# A minibinder interface on Cas2

The target was the CRISPR-associated endoribonuclease Cas2 from Acidithiobacillaceae, with the sequence: MLIVVTYDIASDRARNRVAKLLLGWGERVQKSVYECRIDTPSQWLALREKVAKHLDVETDTVRYYSLCDADRVEISTDGYQEYREESDFYLL

The starting design was a 68-residue minibinder: QPPKFLLVPLPLEGGGEAEFQVPRATFEDPARFDHLIASYRRLEELSPSDKAAAVEIFREVRREVLAQ

Here is the predicted structure of the unmutated complex.
């Protein structure tokens, strides 16, 4: 399944650590927005637990949107866009 | 379950680091790994010893992936 992850994290260190966790599963599509490919419930729960460890519950928010295949193919964009094609590696 | 991508920091000419996001499958498939190494060598204008050191970082990561 495709998980769209958005966040508002105050600490630079926590933000960087969360970003690196999400890059283990997908790509950054906007400054604070990631599209992650998660295949199993156990992968999902493990990722959620790791992200939560870096959050300050008083200041930080992370939102997760689970998209089925029908929703995923209906994603639309406007403005300048570069598609990230499949590759053997990506320079960040 | 291990992540689908690994993050590999590599030194840049002139200081700093580039960060490569590499699919696990690239380390697992010899042809894809050869393509990664060949592409890296074309992107960097480094001395032969600096290139060898950076390539060894990729090989170390590959050994860890294949051991999992």
């Amino acid at each position: 399944m495709l998980i769209v992850v958005t966040y508002d994290i105050a600490s630079d260190r926590a933000r960087n650590r969360v970003a690196k966790l999400l890059l283990g599963w997908g790509e950054r599509v906007q400054k604070s927005v990631y599209e992650c490919r998660i295949d199993t419930p156990s992968q999902w729960l493990a990722l959620r637990e790791k992200v939560a460890k870096h959050l300050d519950v008083e200041t930080d928010t992370v939102r997760y949107y689970s998209l089925c295949d029908a929703d995923r193919v209906e994603i639309s964009t406007d403005g300048y866009q570069e598609y990230r094609e499949e590759s053997d590696f990506y320079l960040l | 379950q291990p992540p689908k991508f690994l993050l590999v920091p590599l030194p840049l000419e002139g200081g700093g680091e580039a960060e490569f996001q590499v699919p696990r499958a690239t380390f697992e498939d010899p042809a894809r790994f050869d393509h990664l190494i060949a592409s890296y060598r074309r992107l960097e204008e480094l001395s032969p010893s600096d290139k060898a050191a950076a390539v060894e970082i990729f090989r170390e990561v590959r050994r860890e992936v294949l051991a999992q």

The site on Cas2 comprised a helix end and adjoining strand (K20 to G26), a neighbouring patch (R37 to A46), and the C-terminal stretch (R84 to L92). The binder met it with an N-terminal loop, two strands and two helices. All structures and outcomes here were computed rather than measured, and real binding may differ. Replacements always refer to the binder.

## The strands and the N terminus

The first mutant combined F5M and L36I, and the predicted outcome was a large decline in binding. In the starting design, F5 in the first strand lay over target G24, W25 and G26, while L36 in the second helix met target F89. The mutant could not be placed reliably, perhaps because both nonpolar contacts changed shape.

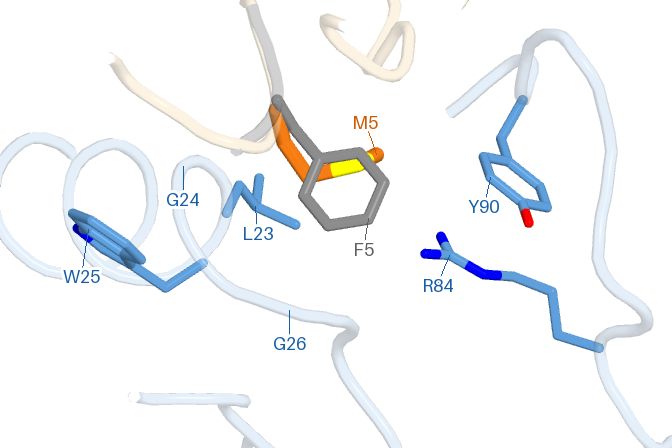
F5M overlaid on the earlier pose near target G24, W25 and G26, with the old side chain gray, the new one orange and target residues blue. Each close-up shows one of several predicted models, with close polar atoms joined by dashes; the discussion ignores those that don't recur across predictions.

L7I with E19D was predicted to be strongly unfavorable. L7 had rested against target K20 and L23, and E19, in the second strand, had formed a salt bridge with K20 and paired with the backbone of target L92. No dependable complex emerged. Earlier branching at position 7 or shorter reach at 19 could have been responsible.

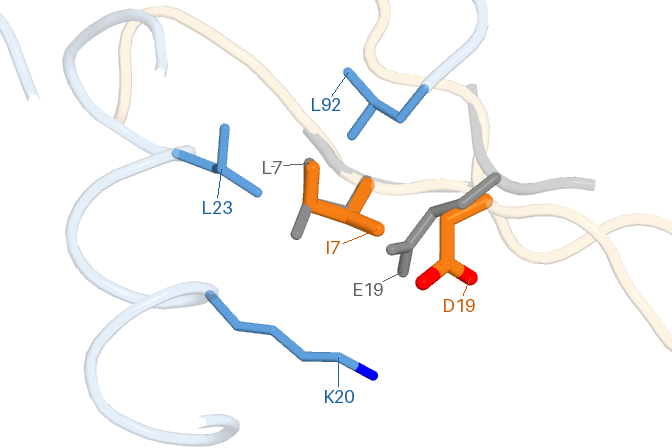
L7I and E19D overlaid on the earlier pose beside target K20, L23 and L92.

With Q1N and E19M applied, binding was expected to strengthen, and this mutant became the running best. Q1 had lain against target Q43, whereas N1 only grazed target W25, S42, Q43 and A46. M19 gave up the salt bridge but kept its backbone hydrogen bond and side-chain contact with L92. The bridge was evidently dispensable, although these contacts did not explain the gain.

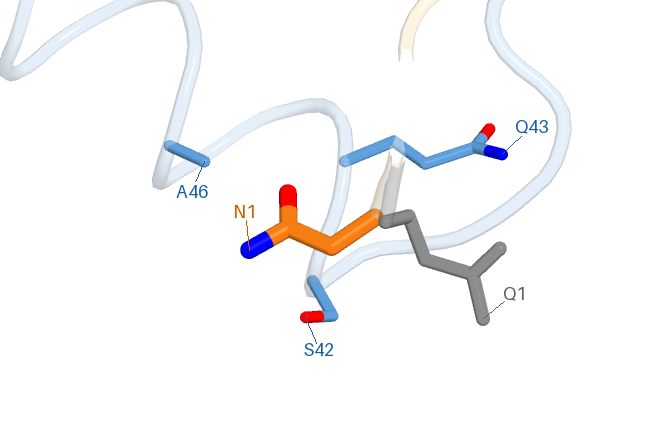
Q1N beside target S42, Q43 and A46.

## The centre of the site and its flanks

The model suggested that Q21A with R32F left affinity far lower than that of the running best. Q21, in the second strand, had hydrogen-bonded to target R84 and the backbones of target L23, G26 and Y90. R32, in the second helix, had formed a salt bridge with target D88. Neither new side chain could supply those polar interactions, and the binder's position became uncertain.

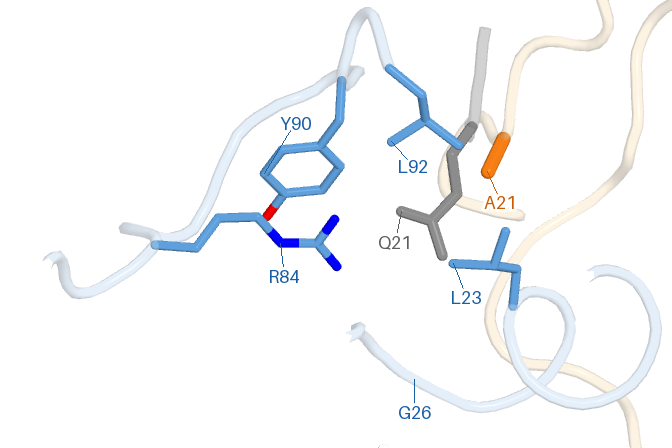
Q21A overlaid on the earlier pose among target L23, G26, R84 and Y90.

Carrying K4H and R32L, the modelled complex appeared much less stable. In the N-terminal loop, H4 retained K4's contacts with target G24, W25 and R37, but the salt bridge to target D39 became a hydrogen bond. L32 scarcely reached D88. Losing positive charge opposite both aspartates was a plausible cause.

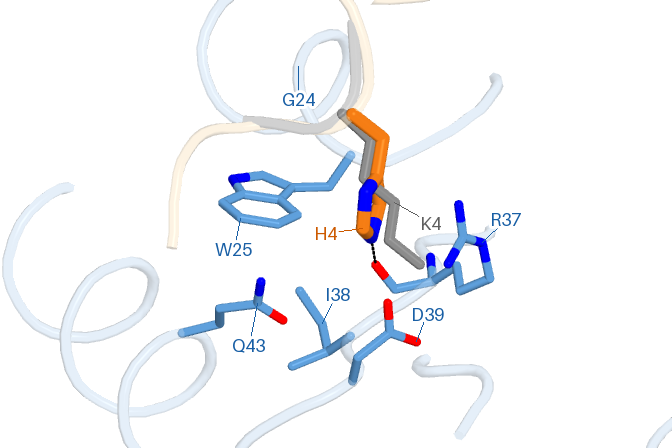
K4H beside target W25, R37 and D39.

The next mutant introduced K4Q and L7E, with a steep predicted decline. Glutamine could not reproduce K4's charge pairing with D39, and glutamate brought a charge to the nonpolar contact L7 had made with L23. Its possible attraction to K20 did not yield a well-defined complex.

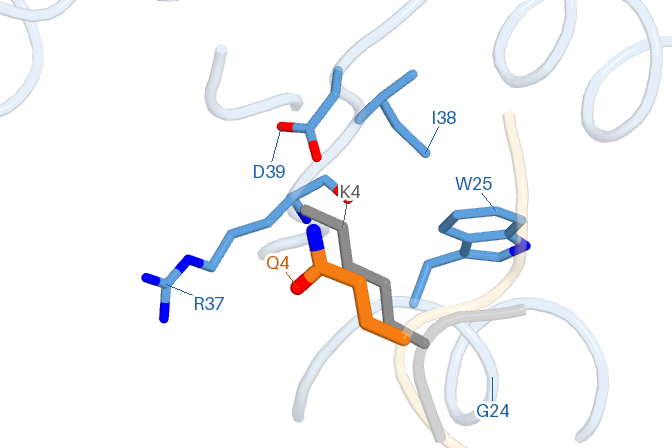
K4Q overlaid on the earlier pose near target W25, R37 and D39.

F5Y with Q21W was computed to be highly unfavorable. Tyrosine added a hydroxyl to the ring lying over G24 and W25, and tryptophan put a bulky ring where Q21's amide had linked several target segments. Crowding may explain why no clear arrangement was found.

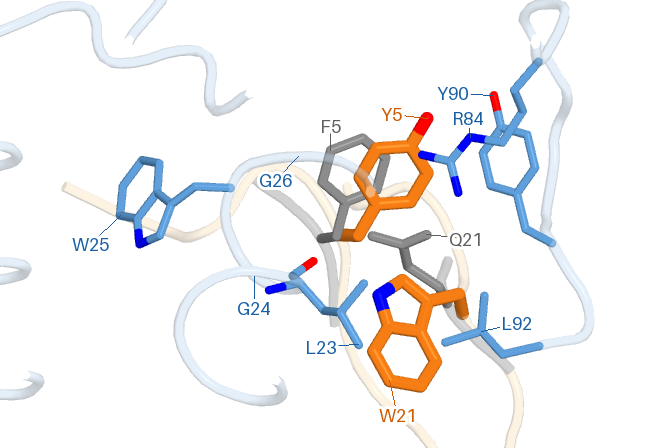
F5Y and Q21W overlaid on the earlier pose near target G24, W25, R84 and Y90.

With K4R and Q21N, binding was expected to weaken sharply. Arginine preserved the charge facing D39 and asparagine preserved the amide facing R84, yet the placement was unreliable. Reach and geometry therefore seemed to matter at one or both positions.

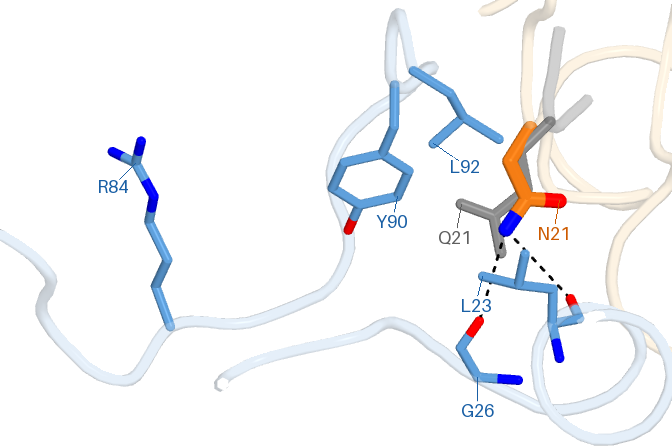
Q21N among target L23, G26, R84 and Y90.

According to the model, K4E with Q21M left affinity much lower. Glutamate set a negative charge opposite D39, while methionine approximated Q21's length without its side-chain hydrogen bonding. Either could have cost the complex its defined orientation.

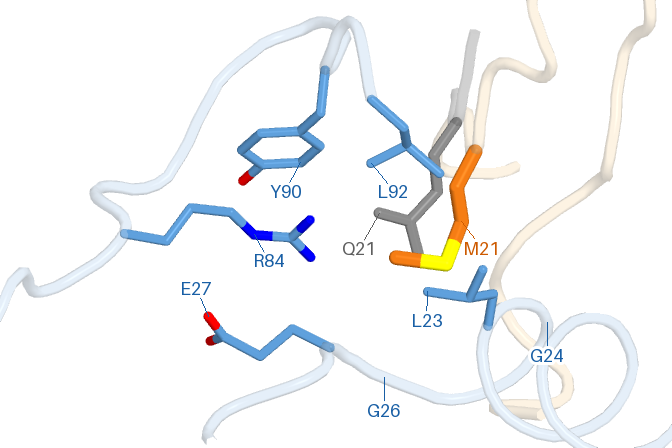
Q21M overlaid on the earlier pose near target L23, G26 and R84.

Bearing P3S and K4A, the complex appeared far less stable in prediction. P3 had sat against G24 and W25, next to K4. Serine probably loosened the loop, and alanine could not reach D39; the binder found no convincing position.

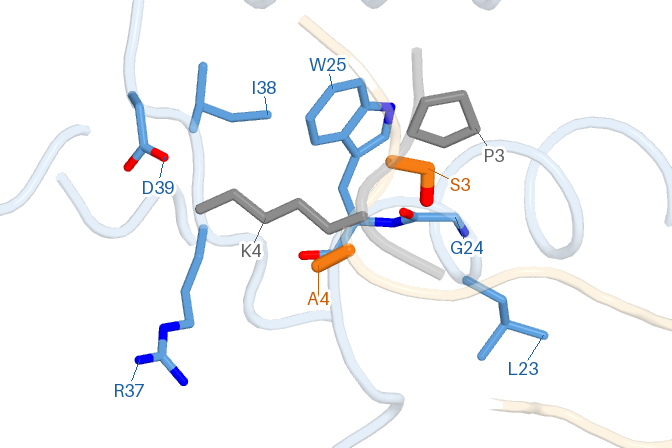
P3S and K4A overlaid on the earlier pose beside target G24, W25 and D39.

Another mutant paired P3W with F5S, and predicted binding fell steeply. Both original residues had covered G24 and W25. Adding a large ring at position 3 while removing one at 5 gave no trustworthy complex, suggesting that bulk could not simply be moved along the chain.

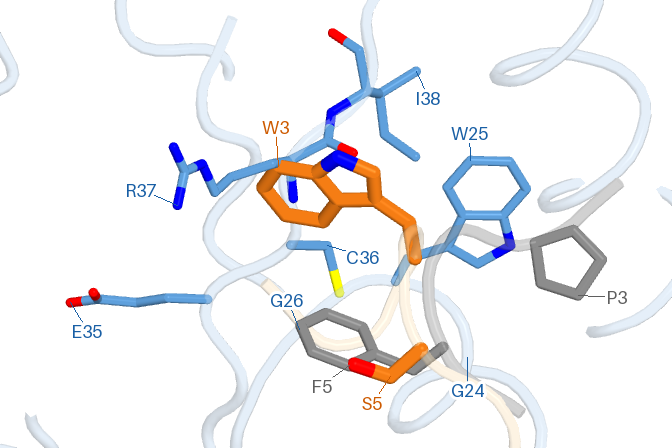
P3W and F5S overlaid on the earlier pose near target G24, W25 and G26.

The computed effect of K4A with F5L was strongly unfavorable. The side chain that paired with D39 was again removed, and leucine offered W25 a nonpolar surface without F5's flat ring. With the binding mode unresolved, neither replacement could be singled out.

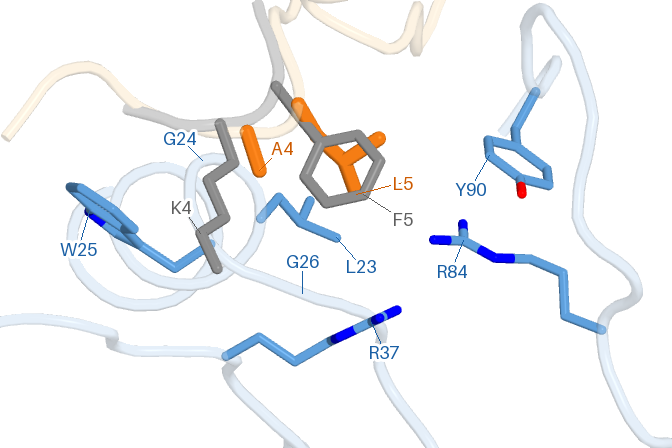
K4A and F5L overlaid on the earlier pose near target G24, W25 and R37.

## The target's C-terminal stretch

When A18S and R32M were applied, binding was expected to weaken greatly, and no reliable complex formed. A18, in the second strand, had only brushed target L91, whereas R32 had paired with D88. Uncharged methionine seemed the likelier cause, although it was not tested alone.

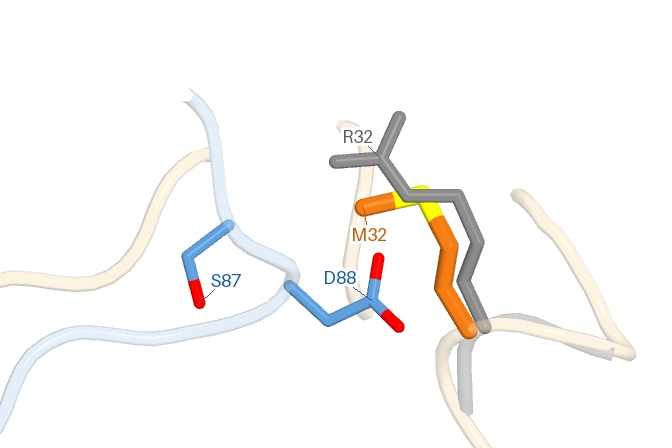
R32M overlaid on the earlier pose beside target S87 and D88.

The model put affinity far lower for R32G with L36I, and left the binder's placement in doubt. Glycine removed the side chain facing D88, and isoleucine reshaped the one facing F89. Both tend to favor helices less than the residues they replaced, so the second helix itself may have suffered.

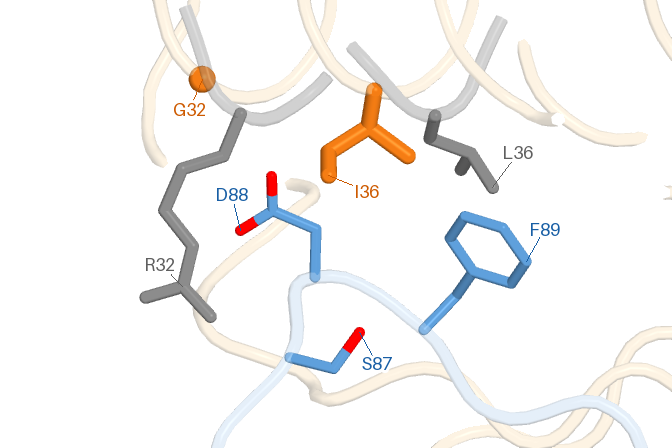
R32G and L36I overlaid on the earlier pose beside target D88 and F89.

With P3D and F20M, the predicted complex appeared much less stable and lacked a clear geometry. Aspartate placed a charge where P3 had met W25. In the second strand, methionine replaced a ring that had nestled against target F89 and L91. Nonpolar contact was probably compromised on both flanks.

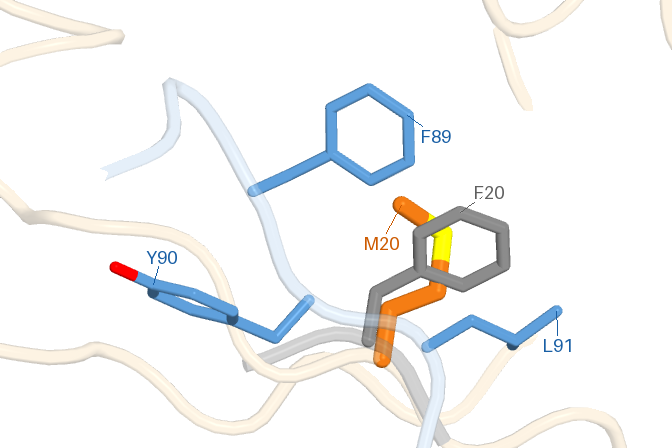
F20M overlaid on the earlier pose near target F89, Y90 and L91.

## The loop and strand edges

P3S was then combined with L7M, giving a large predicted decline and no settled arrangement. Serine again removed the proline ring from G24 and W25, while methionine offered K20 and L23 a more flexible partner than leucine. The added freedom may have weakened the fit.

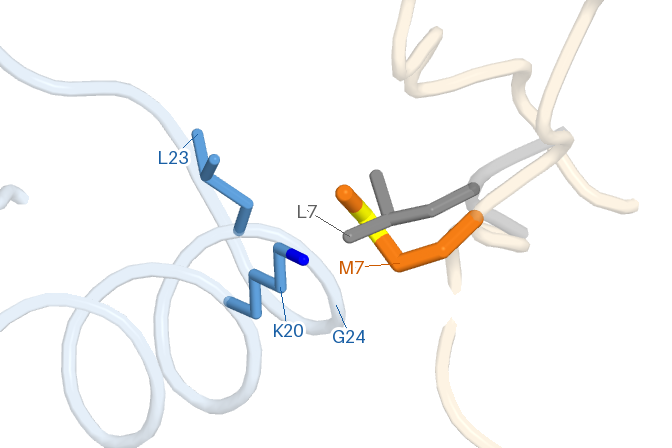
L7M overlaid on the earlier pose near target K20, L23 and G24.

N1D with V22Q was predicted to be very unfavorable, and the complex was poorly defined. N1 had only skimmed the patch around Q43, and V22, in the second strand, had hardly met D88 and F89. Such faint contacts did not explain so large a loss.

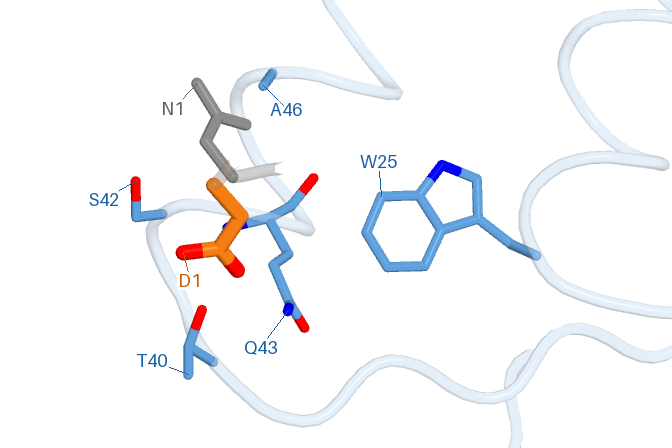
N1D overlaid on the earlier pose near target S42, Q43 and A46.

With P2L and M19V, binding was expected to strengthen, and this mutant, which retained N1, became the running best. L2, like P2, only grazed W25. V19 kept both the backbone pairing and the side-chain contact with L92, and N1 gained a hydrogen bond to the backbone of Q43. Valine's preference for strands or a repositioned N terminus might have helped.

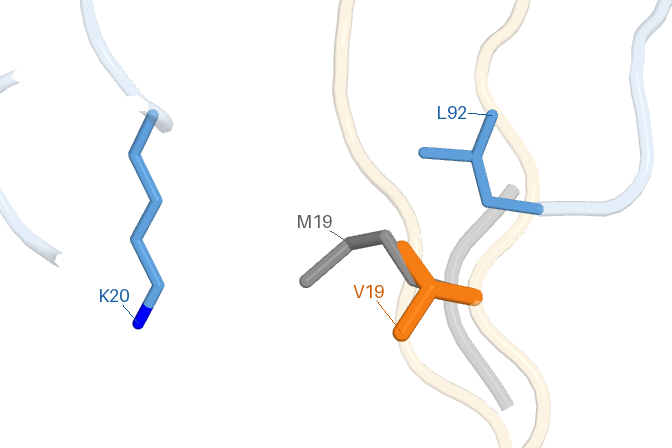
M19V beside target K20 and L92.

The model suggested that L2I with R32Q left affinity far below that of the running best. I2 remained marginal at W25, but Q32 lost the salt bridge and scarcely reached D88. Binder L43 gained contact with F89, while V19 lost its side-chain contact with L92. As in every other replacement of R32, the missing charge was a plausible cause.

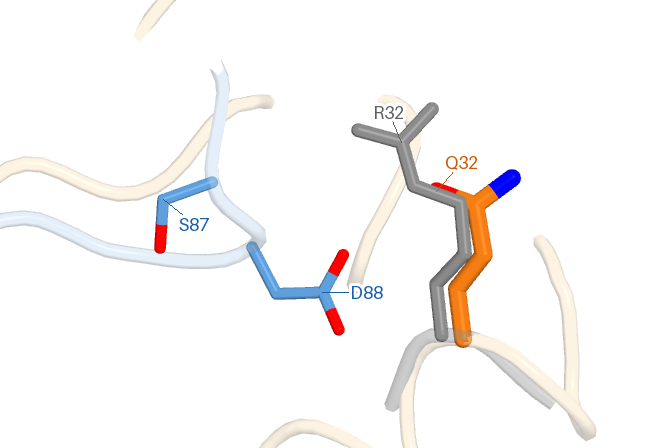
R32Q beside target S87 and D88.

## The assembled interface

The best design overall carried Q1N, P2L and E19V. It was predicted to bind far better than the start, with a confidently modelled interface in which N1 also hydrogen-bonded to target S42. Its sequence was: NLPKFLLVPLPLEGGGEAVFQVPRATFEDPARFDHLIASYRRLEELSPSDKAAAVEIFREVRREVLAQ

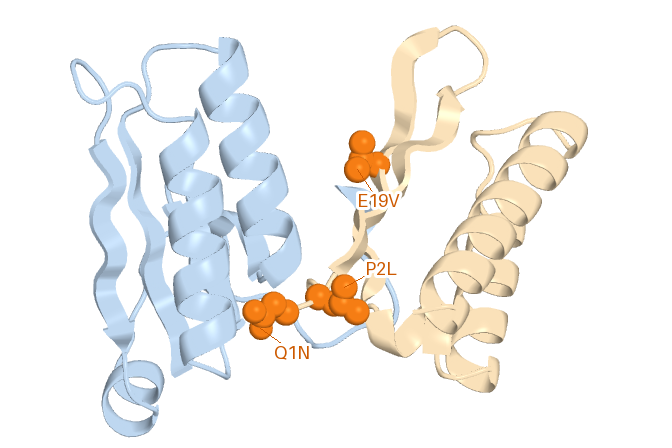
The final complex, with the target pale blue, the binder pale orange and side chains that differ from the start as orange spheres.

## What Cas2 wants from a binder

Because replacements came in pairs, preferences at individual positions remained inferences. The predictions favored positive side chains opposite the target's aspartates: binder K4 for D39 and R32 for D88. Between them, binder Q21 offered an amide of suitable length for target R84 and the backbones of L23 and G26.

They also favored closely fitted nonpolar residues: binder P3 and F5 over target G24 and W25, L7 against L23, F20 against F89 and L91, and L36 against F89. Backbone pairing with target G24, Y90 and L92 supported these contacts. Gains came with changes at the margins, where asparagine at binder position 1, leucine at 2 and an uncharged, nonpolar residue at 19 were accommodated.

The predictions argued against removing either positive charge, altering Q21, or reshaping the nonpolar contacts, since even conservative replacements at these positions accompanied large losses.